The target is ribonuclease VapC from Bacteroidota.

Target sequence: MVMLDTSIFIEYLRASNKTRTALYKLADTPLSLSSVTYYELLMGATNDLKKRDVYLLTQLLTILPFNDAVAEKASEIFHTLKQENKLIEFRDIFIAATAITHKTPLKTLNVKHFKRIKELILV

Starting nanobody, numbered sequentially along the chain: EVQLVESGGGLVKPGGSLRLSCAASGFTISDYNSFWFRQAPGKEREFVSAIIRSGTIYYADSVKGRFTISRDNAKNSLYLQMNSLRAEDTAVYYCVTKVTIDGISTAYWGQGTLVTVSS

Folding the sequences together gives this model.
């Protein structure tokens, strides 16, 4: 199973040629997303057609929860990055914490941001 | 245990109607997002219709005005009323519900029911 961050879905949703997107190329792989990514996709869906697309796109995917274990991991990541002067956006910290806690690699277009997190496996 | 069981498929002539049923057990159907998908022989699975936990309904463009999705909370069931059927509607139809167990949300599929539209 591979977890996808928000950037992978946005690339797909915006592409005129879906066959060139990272998501399309992963079609035979079991896929997941964090509930934070699910929220971001729905937040960005400003009309009914876009909302339909989000529901369809995520229907077959596992949604992994932001629970207390994920929150604890997110706090650890935050403190490590802050001490190293390498802070990234808090939502990316939440997504990384979800992937680490649920023991799944992450696929993202934002490799520079996520590779600062040692425990996170990027594919 | 979560289960979805489709029924109501069969052979029908073009222009005819069928009503598909999907009985849910192990969860309350109205608490989750439910979908109808179909797969024709040699083709990829395609979206037909959705009903979201809020009650909002979506259709694929190819079925708008001909198909109606609904659910009956008392019978814990999902339905697809299919009118004005065409040969291209021939497929195995699946009901699917996105169910949350232990905080994890995953898709559960029925076994499918075959619809054949043929003269």
């Amino acid at each position: 199973m591979v977890m996808l961050d928000t950037s992978i879905f946005i690339e797909y949703l915006r592409a005129s040629n879906k066959t060139r997107t990272a998501l399309y190329k992963l079609a035979d792989t079991p896929l997941s997303l964090s509930s934070v990514t699910y929220y971001e996709l729905l937040m960005g869906a400003t009309n009914d057609l876009k909302k339909r697309d989000v529901y369809l796109l995520t229907q077959l995917l596992t949604i992994l929860p932001f629970n207390d274990a994920v929150a604890e991991k997110a706090s650890e990541i935050f403190h490590t990055l802050k001490q190293e002067n390498k802070l990234i956006e808090f939502r990316d910290i939440f997504i990384a914490a979800t992937a680490i806690t649920h023991k799944t690699p992450l696929k993202t277009l934002n490799v520079k941001h996520f590779k600062r997190i040692k425990e996170l496996i990027l594919v | 245990e979560v289960q979805l069981v489709e029924s109501g498929g069969g052979l029908v002539k073009p222009g005819g109607s069928l009503r598909l049923s999907c009985a849910a057990s192990g969860f309350t159907i109205s608490d989750y997002n439910s979908f109808w998908f179909r797969q024709a022989p040699g083709k990829e699975r395609e979206f037909v219709s959705a009903i979201i936990r809020s009650g909002t309904i979506y259709y694929a463009d190819s079925v708008k005005g001909r198909f109606t999705i609904s659910r009956d909370n008392a019978k814990n069931s999902l339905y697809l009323q299919m009118n004005s059927l065409r040969a291209e509607d021939t497929a195995v139809y699946y009901c699917v519900t996105k169910v949350t167990i232990d905080g994890i949300s995953t898709a559960y599929w029925g076994q499918g029911t075959l619809v054949t539209v043929s003269s």

All structures and binding outcomes described here are predicted rather than measured.

## Step 1: positions 52, 59, 103 and 104

With Ile52Met and Tyr59Gly in the binder's CDR2 and Gly103Glu and Ile104Leu in its CDR3, the modelled interface deteriorates sharply. In the starting design, Ile52 rests against target Tyr55, the Tyr59 backbone hydrogen-bonds to target Arg52, and Ile104 covers target Leu64 and Pro65, with Gly103 grazing the surface nearby. The variant cannot be placed reliably, so the cause is unresolved. The starting design is kept.

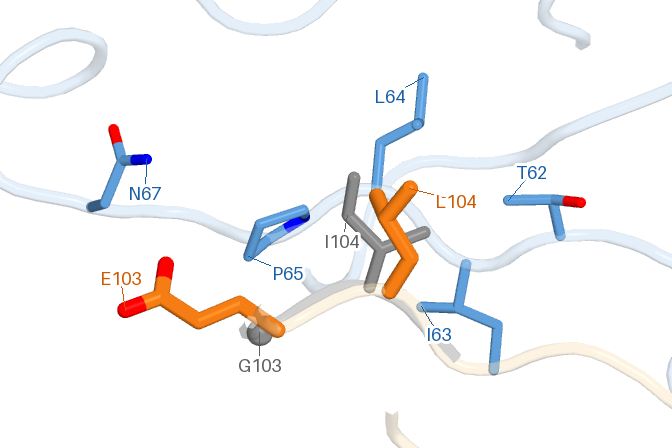
Ile104Leu and Gly103Glu near target Ile63, Leu64 and Pro65, with old side chains gray, new ones orange and target residues blue. Here and below, any dashes link polar atoms that lie close in one sampled model; the text goes by what most predictions agree on, which may be fewer bonds.

## Step 2: position 35

Phe35Thr in CDR1 improves the modelled interface and is carried forward. Phenylalanine lies across Tyr55, Leu56 and Gln59 of a target helix, whereas threonine touches only Gln59 and hydrogen-bonds to it. A polar partner for this amide appears to outweigh the lost packing, which includes Tyr58 against target Asp48 and Lys98 against target Ile63.

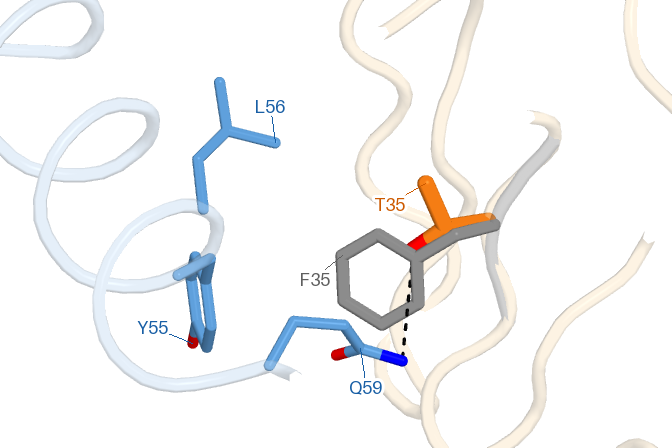
Phe35Thr beside target Tyr55, Leu56 and Gln59.

## Step 3: positions 52, 58, 96 and 107

Ile52Leu, Tyr58Leu, Val96Ile and Ala107Thr together cause a large deterioration from the best design so far. Both leucines keep their predecessors' partners, Ile96 remains peripheral, and Thr107 adds a hydrogen bond to the backbone of target Gln59. Binder Thr35 stops packing against that glutamine, but these modest changes do not explain so large a decline.

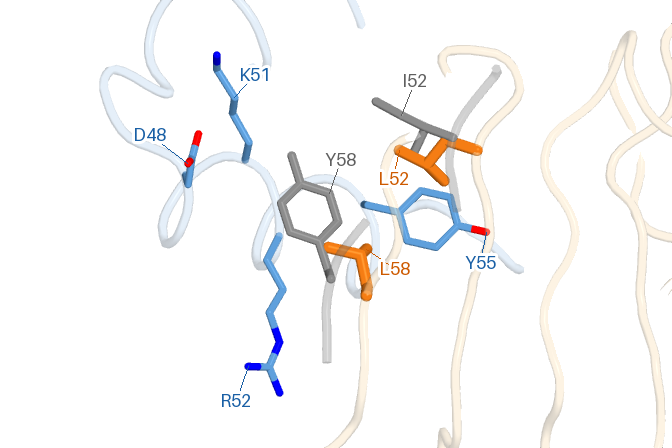
Tyr58Leu and Ile52Leu near target Arg52 and Tyr55.

## Step 4: positions 35 and 98

When Thr35Leu is paired with Lys98His in CDR3, the modelled interface improves, and both are retained. Leu35 still touches target Gln59 but cannot hydrogen-bond through its side chain; binder Asn33 now supplies such a bond. Lys98 bonds to the backbone of target Thr58, Gln59 and Leu61, while His98 keeps only the Leu61 bond and gains packing against target Ile63. The gain may reflect a better fit around Gln59, although neither substitution can be credited alone.

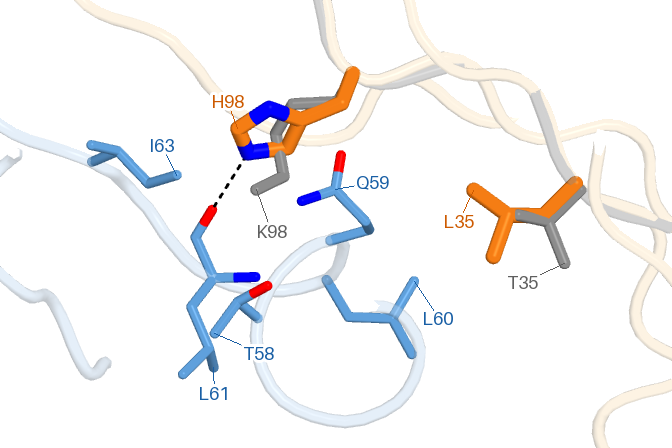
Lys98His and Thr35Leu around target Gln59, Leu61 and Ile63.

## Step 5: positions 56, 58, 100 and 106

Thr56Lys, Tyr58Trp, Thr100Ser and Thr106Asn improve the modelled interface, and all four enter the best design so far. Lys56 forms a salt bridge with target Asp48, where threonine had no stable contact. Trp58 hydrogen-bonds to the same aspartate and adds target Lys51 to the surface tyrosine covered. Ser100 has no steady partner, and Asn106 preserves the bond to target Thr62. Binder Tyr59 and Asp61 lose their polar links to target Arg52. The gains around Asp48 plausibly compensate, though no substitution is isolated.

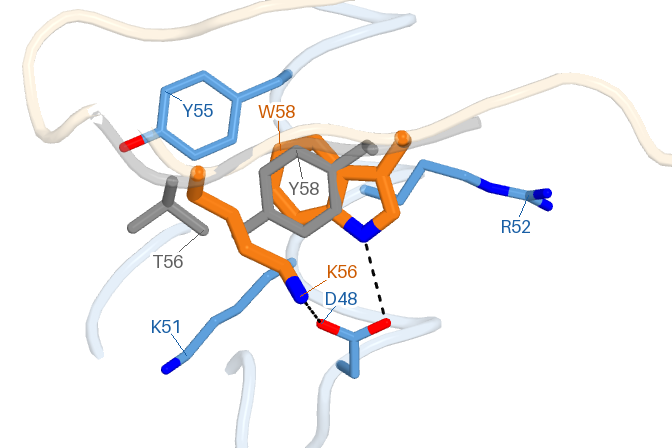
Tyr58Trp and Thr56Lys with target Asp48, Lys51, Arg52 and Tyr55.

## Step 6: position 98

With His98Arg alone, the modelled interface deteriorates severely. Arginine bonds to the backbone of target Thr58, Gln59 and Leu61, much as lysine did, but lacks histidine's hydrogen bond to the Gln59 side chain. This suggests that a compact ring engaging the amide suits the site better than a long, charged side chain.

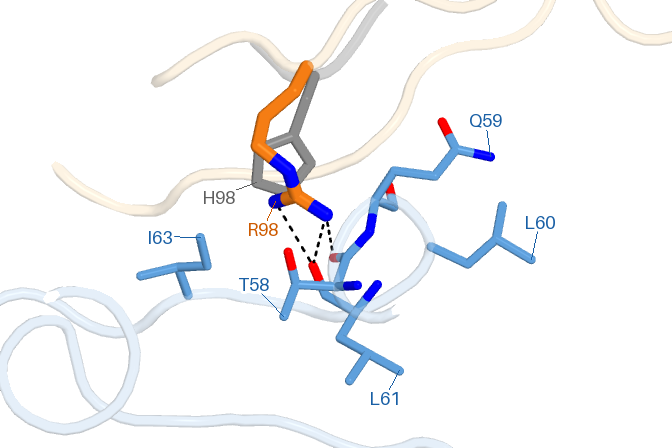
His98Arg beside target Thr58, Gln59 and Leu61.

## Step 7: positions 33 and 105

Combining Asn33Gln with Ser105Gln brings a steep deterioration. The longer Gln33 leaves target Gln59 for Tyr55, and binder His98 also loses its bond to Gln59. Gln105 preserves the backbone pairing with target Ile63 and adds packing there. Disruption around Gln59 is the likelier cause, but the two effects are not separated.

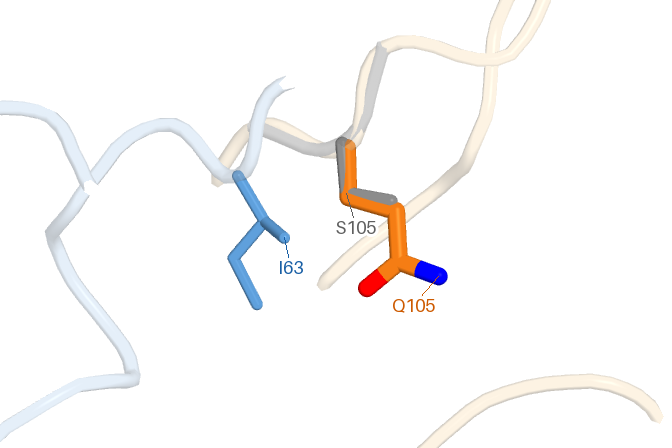
Ser105Gln next to target Ile63.

## Step 8: position 103

Gly103Phe makes the modelled interface deteriorate drastically. Glycine only brushes target Ile63 and Pro65, yet its replacement leaves no dependable binding arrangement. CDR3 may need glycine's small size or backbone flexibility here.

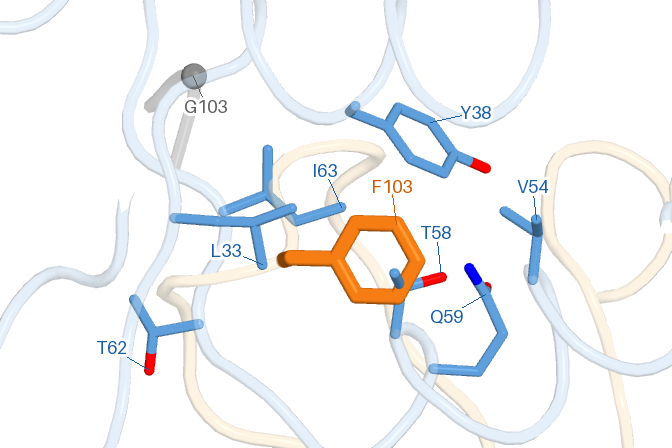
Gly103Phe, overlaid on the earlier design's pose, with target Thr58, Gln59 and Ile63.

## Step 9: position 98

After His98Gln, the modelled interface deteriorates greatly. Histidine engages target Gln59, Leu61 and Ile63, whereas the variant's contacts cannot be assigned with confidence. Since glutamine can also form hydrogen bonds, the shape and rigidity of the ring probably matter.

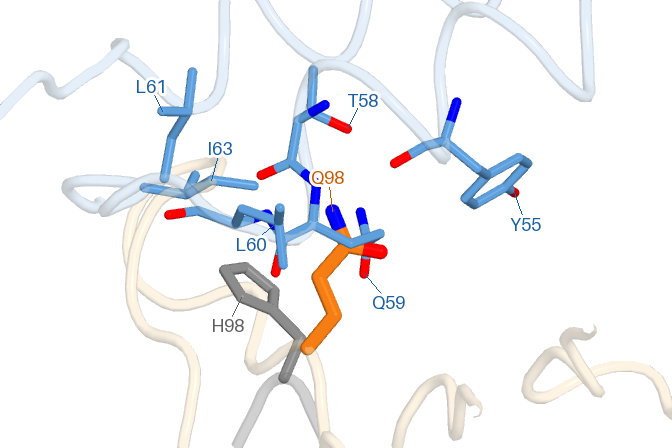
His98Gln, overlaid on the earlier design's pose, near target Gln59, Leu61 and Ile63.

## Step 10: position 35

Leu35Trp causes the modelled interface to deteriorate. The indole keeps contact with target Gln59 and reaches Tyr55, but binder Asn33 loses its hold on Gln59, and framework Phe37 shifts from target Leu60 to Gln59. As with the original phenylalanine, aromatic bulk here may crowd the glutamine's polar partners.

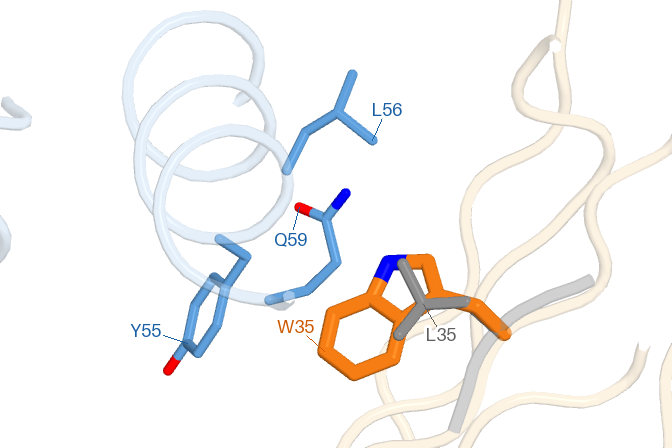
Leu35Trp beside target Tyr55, Leu56 and Gln59.

## Step 11: positions 56, 58, 98 and 99

Lys56Thr, Trp58Tyr, His98Arg and Val99Ile produce a large deterioration. The two reversions remove the salt bridge and hydrogen bond to target Asp48, and the restored links to target Arg52 do not rescue the design. Ile99 makes no lasting contact. Arg98 again misses the side-chain bond to target Gln59 and, given step 6, could account for much of the decline.

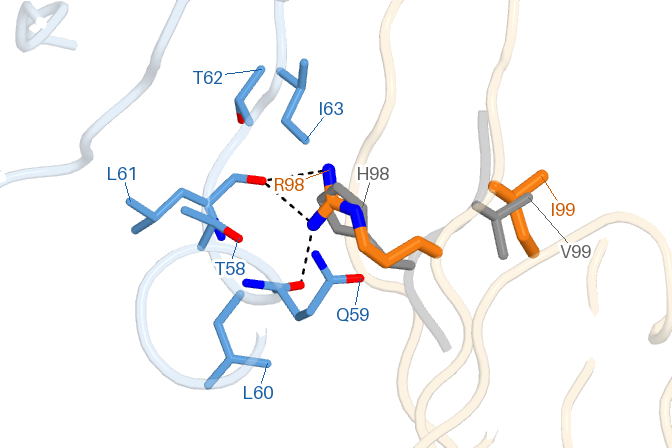
His98Arg and Val99Ile near target Gln59, Leu61 and Ile63.

## Step 12: positions 103 and 105

With Gly103Ala and Ser105Tyr, the modelled interface deteriorates sharply. No reliable complex emerges, leaving the fate of Ser105's backbone bond to target Ile63 unknown. Even a methyl group may be too much at position 103, although the tyrosine could also be responsible.

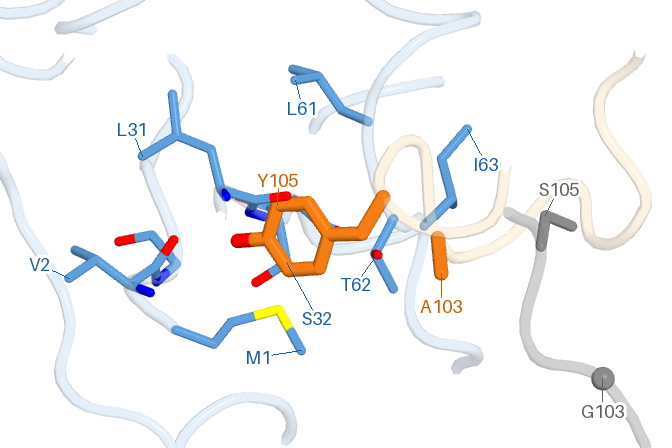
Ser105Tyr and Gly103Ala, superimposed on the earlier design's pose, with target Leu61, Thr62 and Ile63.

## Step 13: positions 58, 96, 98 and 103

Trp58Tyr, Val96Ile, His98Asn and Gly103Phe lead to severe deterioration. The set alters partners of both target Asp48 and Gln59, and the binder's placement becomes uncertain. Gly103Phe has that effect alone, so little can be inferred about the other substitutions.

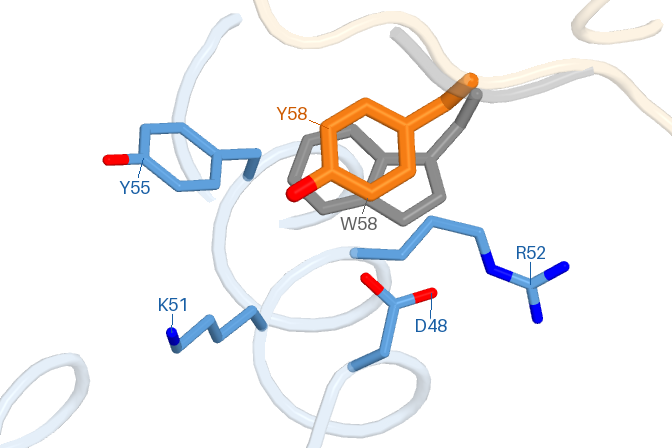
Trp58Tyr, superimposed on the earlier design's pose, with target Asp48, Arg52 and Tyr55.

## Step 14: positions 58 and 107

When Trp58Tyr accompanies Ala107Gly, the modelled interface deteriorates heavily. Tyr58 still lies on the target helix but loses the hydrogen bond to Asp48 and the contact with Lys51. Gly107 lacks the methyl group that rested against target Leu60. Either loss could contribute.

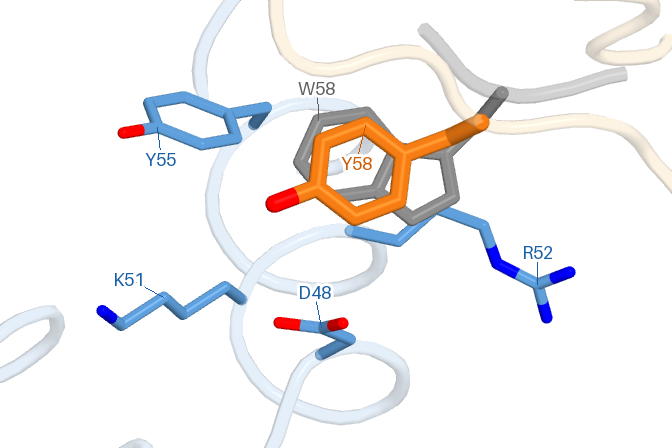
Trp58Tyr against target Asp48, Lys51, Arg52 and Tyr55.

## Step 15: positions 52 and 104

Ile52Glu and Ile104Ser result in a major deterioration. Glu52 stays against target Tyr55 and gains a salt bridge to target Lys51, but Ser104 only skims target Leu64 and Pro65. Hydrogen bonds from Trp58 to target Asp48 and from His98 to target Gln59 also disappear. The new charge pair apparently cannot offset the lost bonds and hydrophobic cover.

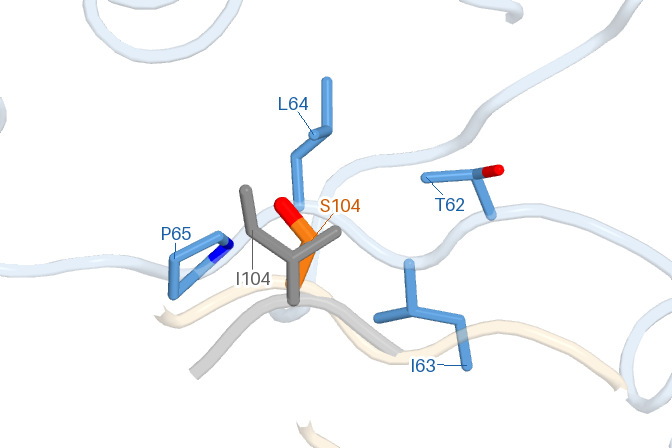
Ile104Ser near target Ile63, Leu64 and Pro65.

## Step 16: position 58

With Trp58Glu alone, the modelled interface deteriorates drastically, and no trustworthy pose remains. Tryptophan spans target Asp48, Lys51, Arg52 and Tyr55. Despite the two basic residues, this patch seems ill suited to glutamate, which offers less packing surface and may repel Asp48.

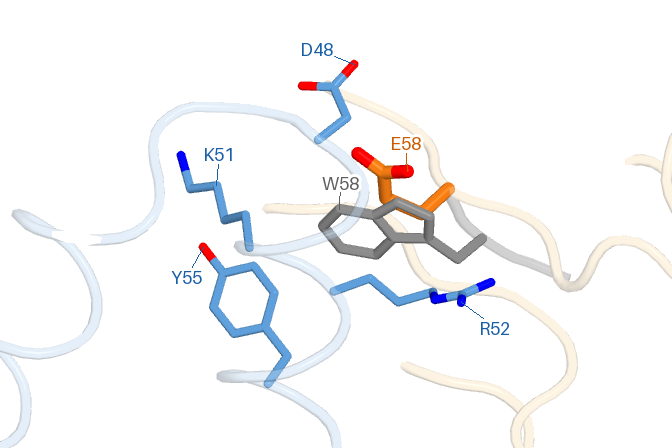
Trp58Glu with target Asp48, Lys51, Arg52 and Tyr55.

## Step 17: positions 58, 104, 105 and 106

Trp58Glu, Ile104Phe, Ser105Ile and Asn106Gln bring a steep deterioration. Binder residues 104 to 106 previously ran along target Thr62 to Pro65, but the variant has no well-defined placement. Because Trp58Glu suffices for that result, the CDR3 substitutions cannot be judged separately.

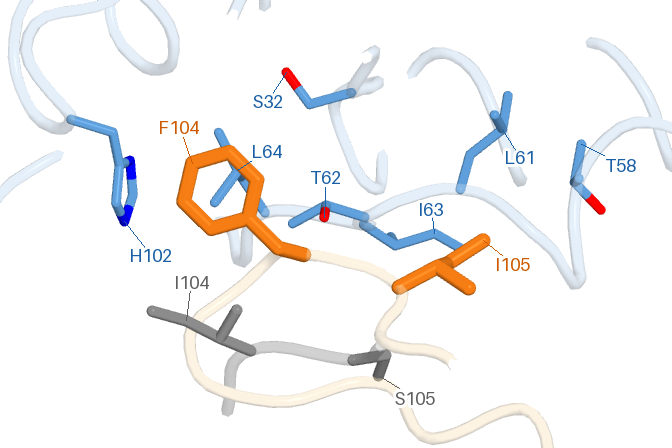
Ile104Phe and Ser105Ile, overlaid on the earlier design's pose, with target Thr62, Ile63 and Leu64.

## Step 18: position 33

Following Asn33Phe, the modelled interface deteriorates greatly. The ring contacts target Tyr55 and Gln59 but cannot reproduce asparagine's hydrogen bond to Gln59. Together with step 7, this points to a preference for a short polar side chain.

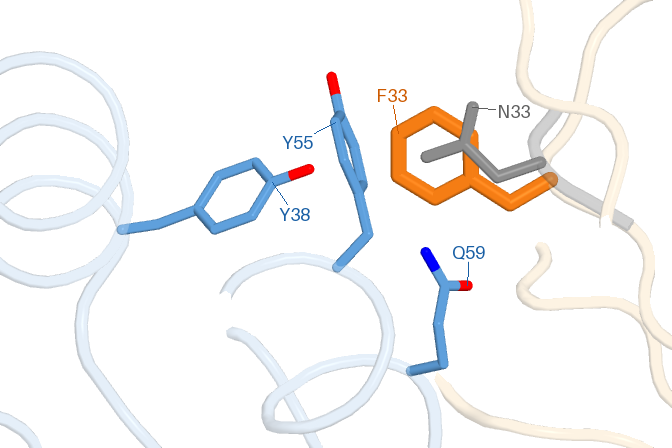
Asn33Phe near target Tyr38, Tyr55 and Gln59.

## Final design and target preferences

The best design overall comes from step 5, and its confidently modelled interface is greatly improved over the start. Its net substitutions are Phe35Leu, Thr56Lys, Tyr58Trp, Lys98His, Thr100Ser and Thr106Asn.

Final sequence: EVQLVESGGGLVKPGGSLRLSCAASGFTISDYNSLWFRQAPGKEREFVSAIIRSGKIWYADSVKGRFTISRDNAKNSLYLQMNSLRAEDTAVYYCVTHVSIDGISNAYWGQGTLVTVSS

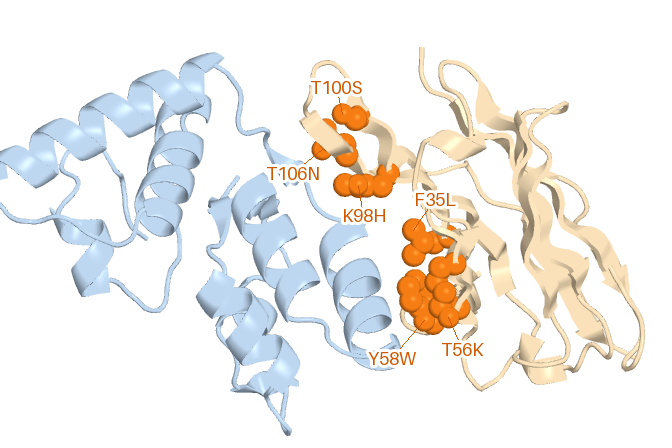
The final complex, with the target pale blue, the binder pale orange and side chains that differ from the start as orange spheres.

The predictions favor compact hydrogen-bonding partners for target Gln59, namely binder Asn33 and His98, beside a nonaromatic residue such as Leu35. At target Asp48, they favor a positive charge at binder position 56 and a broad, hydrogen-bond-donating Trp58, which joins Ile52 against target Tyr55.

In the preferred model, binder Phe37, Phe47, Ala107 and Trp109 provide hydrophobic cover for target Leu56 and Leu60, as Ile104 does for target Leu64 and Pro65. Binder Asn106 and the Ser105 backbone hydrogen-bond to the target strand.

The predictions disfavor aromatics at binder positions 33 and 35, glutamate at 58, arginine or glutamine at 98, and bulk in place of Gly103. Shrinking Ile104 or Ala107 also looks unfavorable, although that evidence comes only from combined substitutions.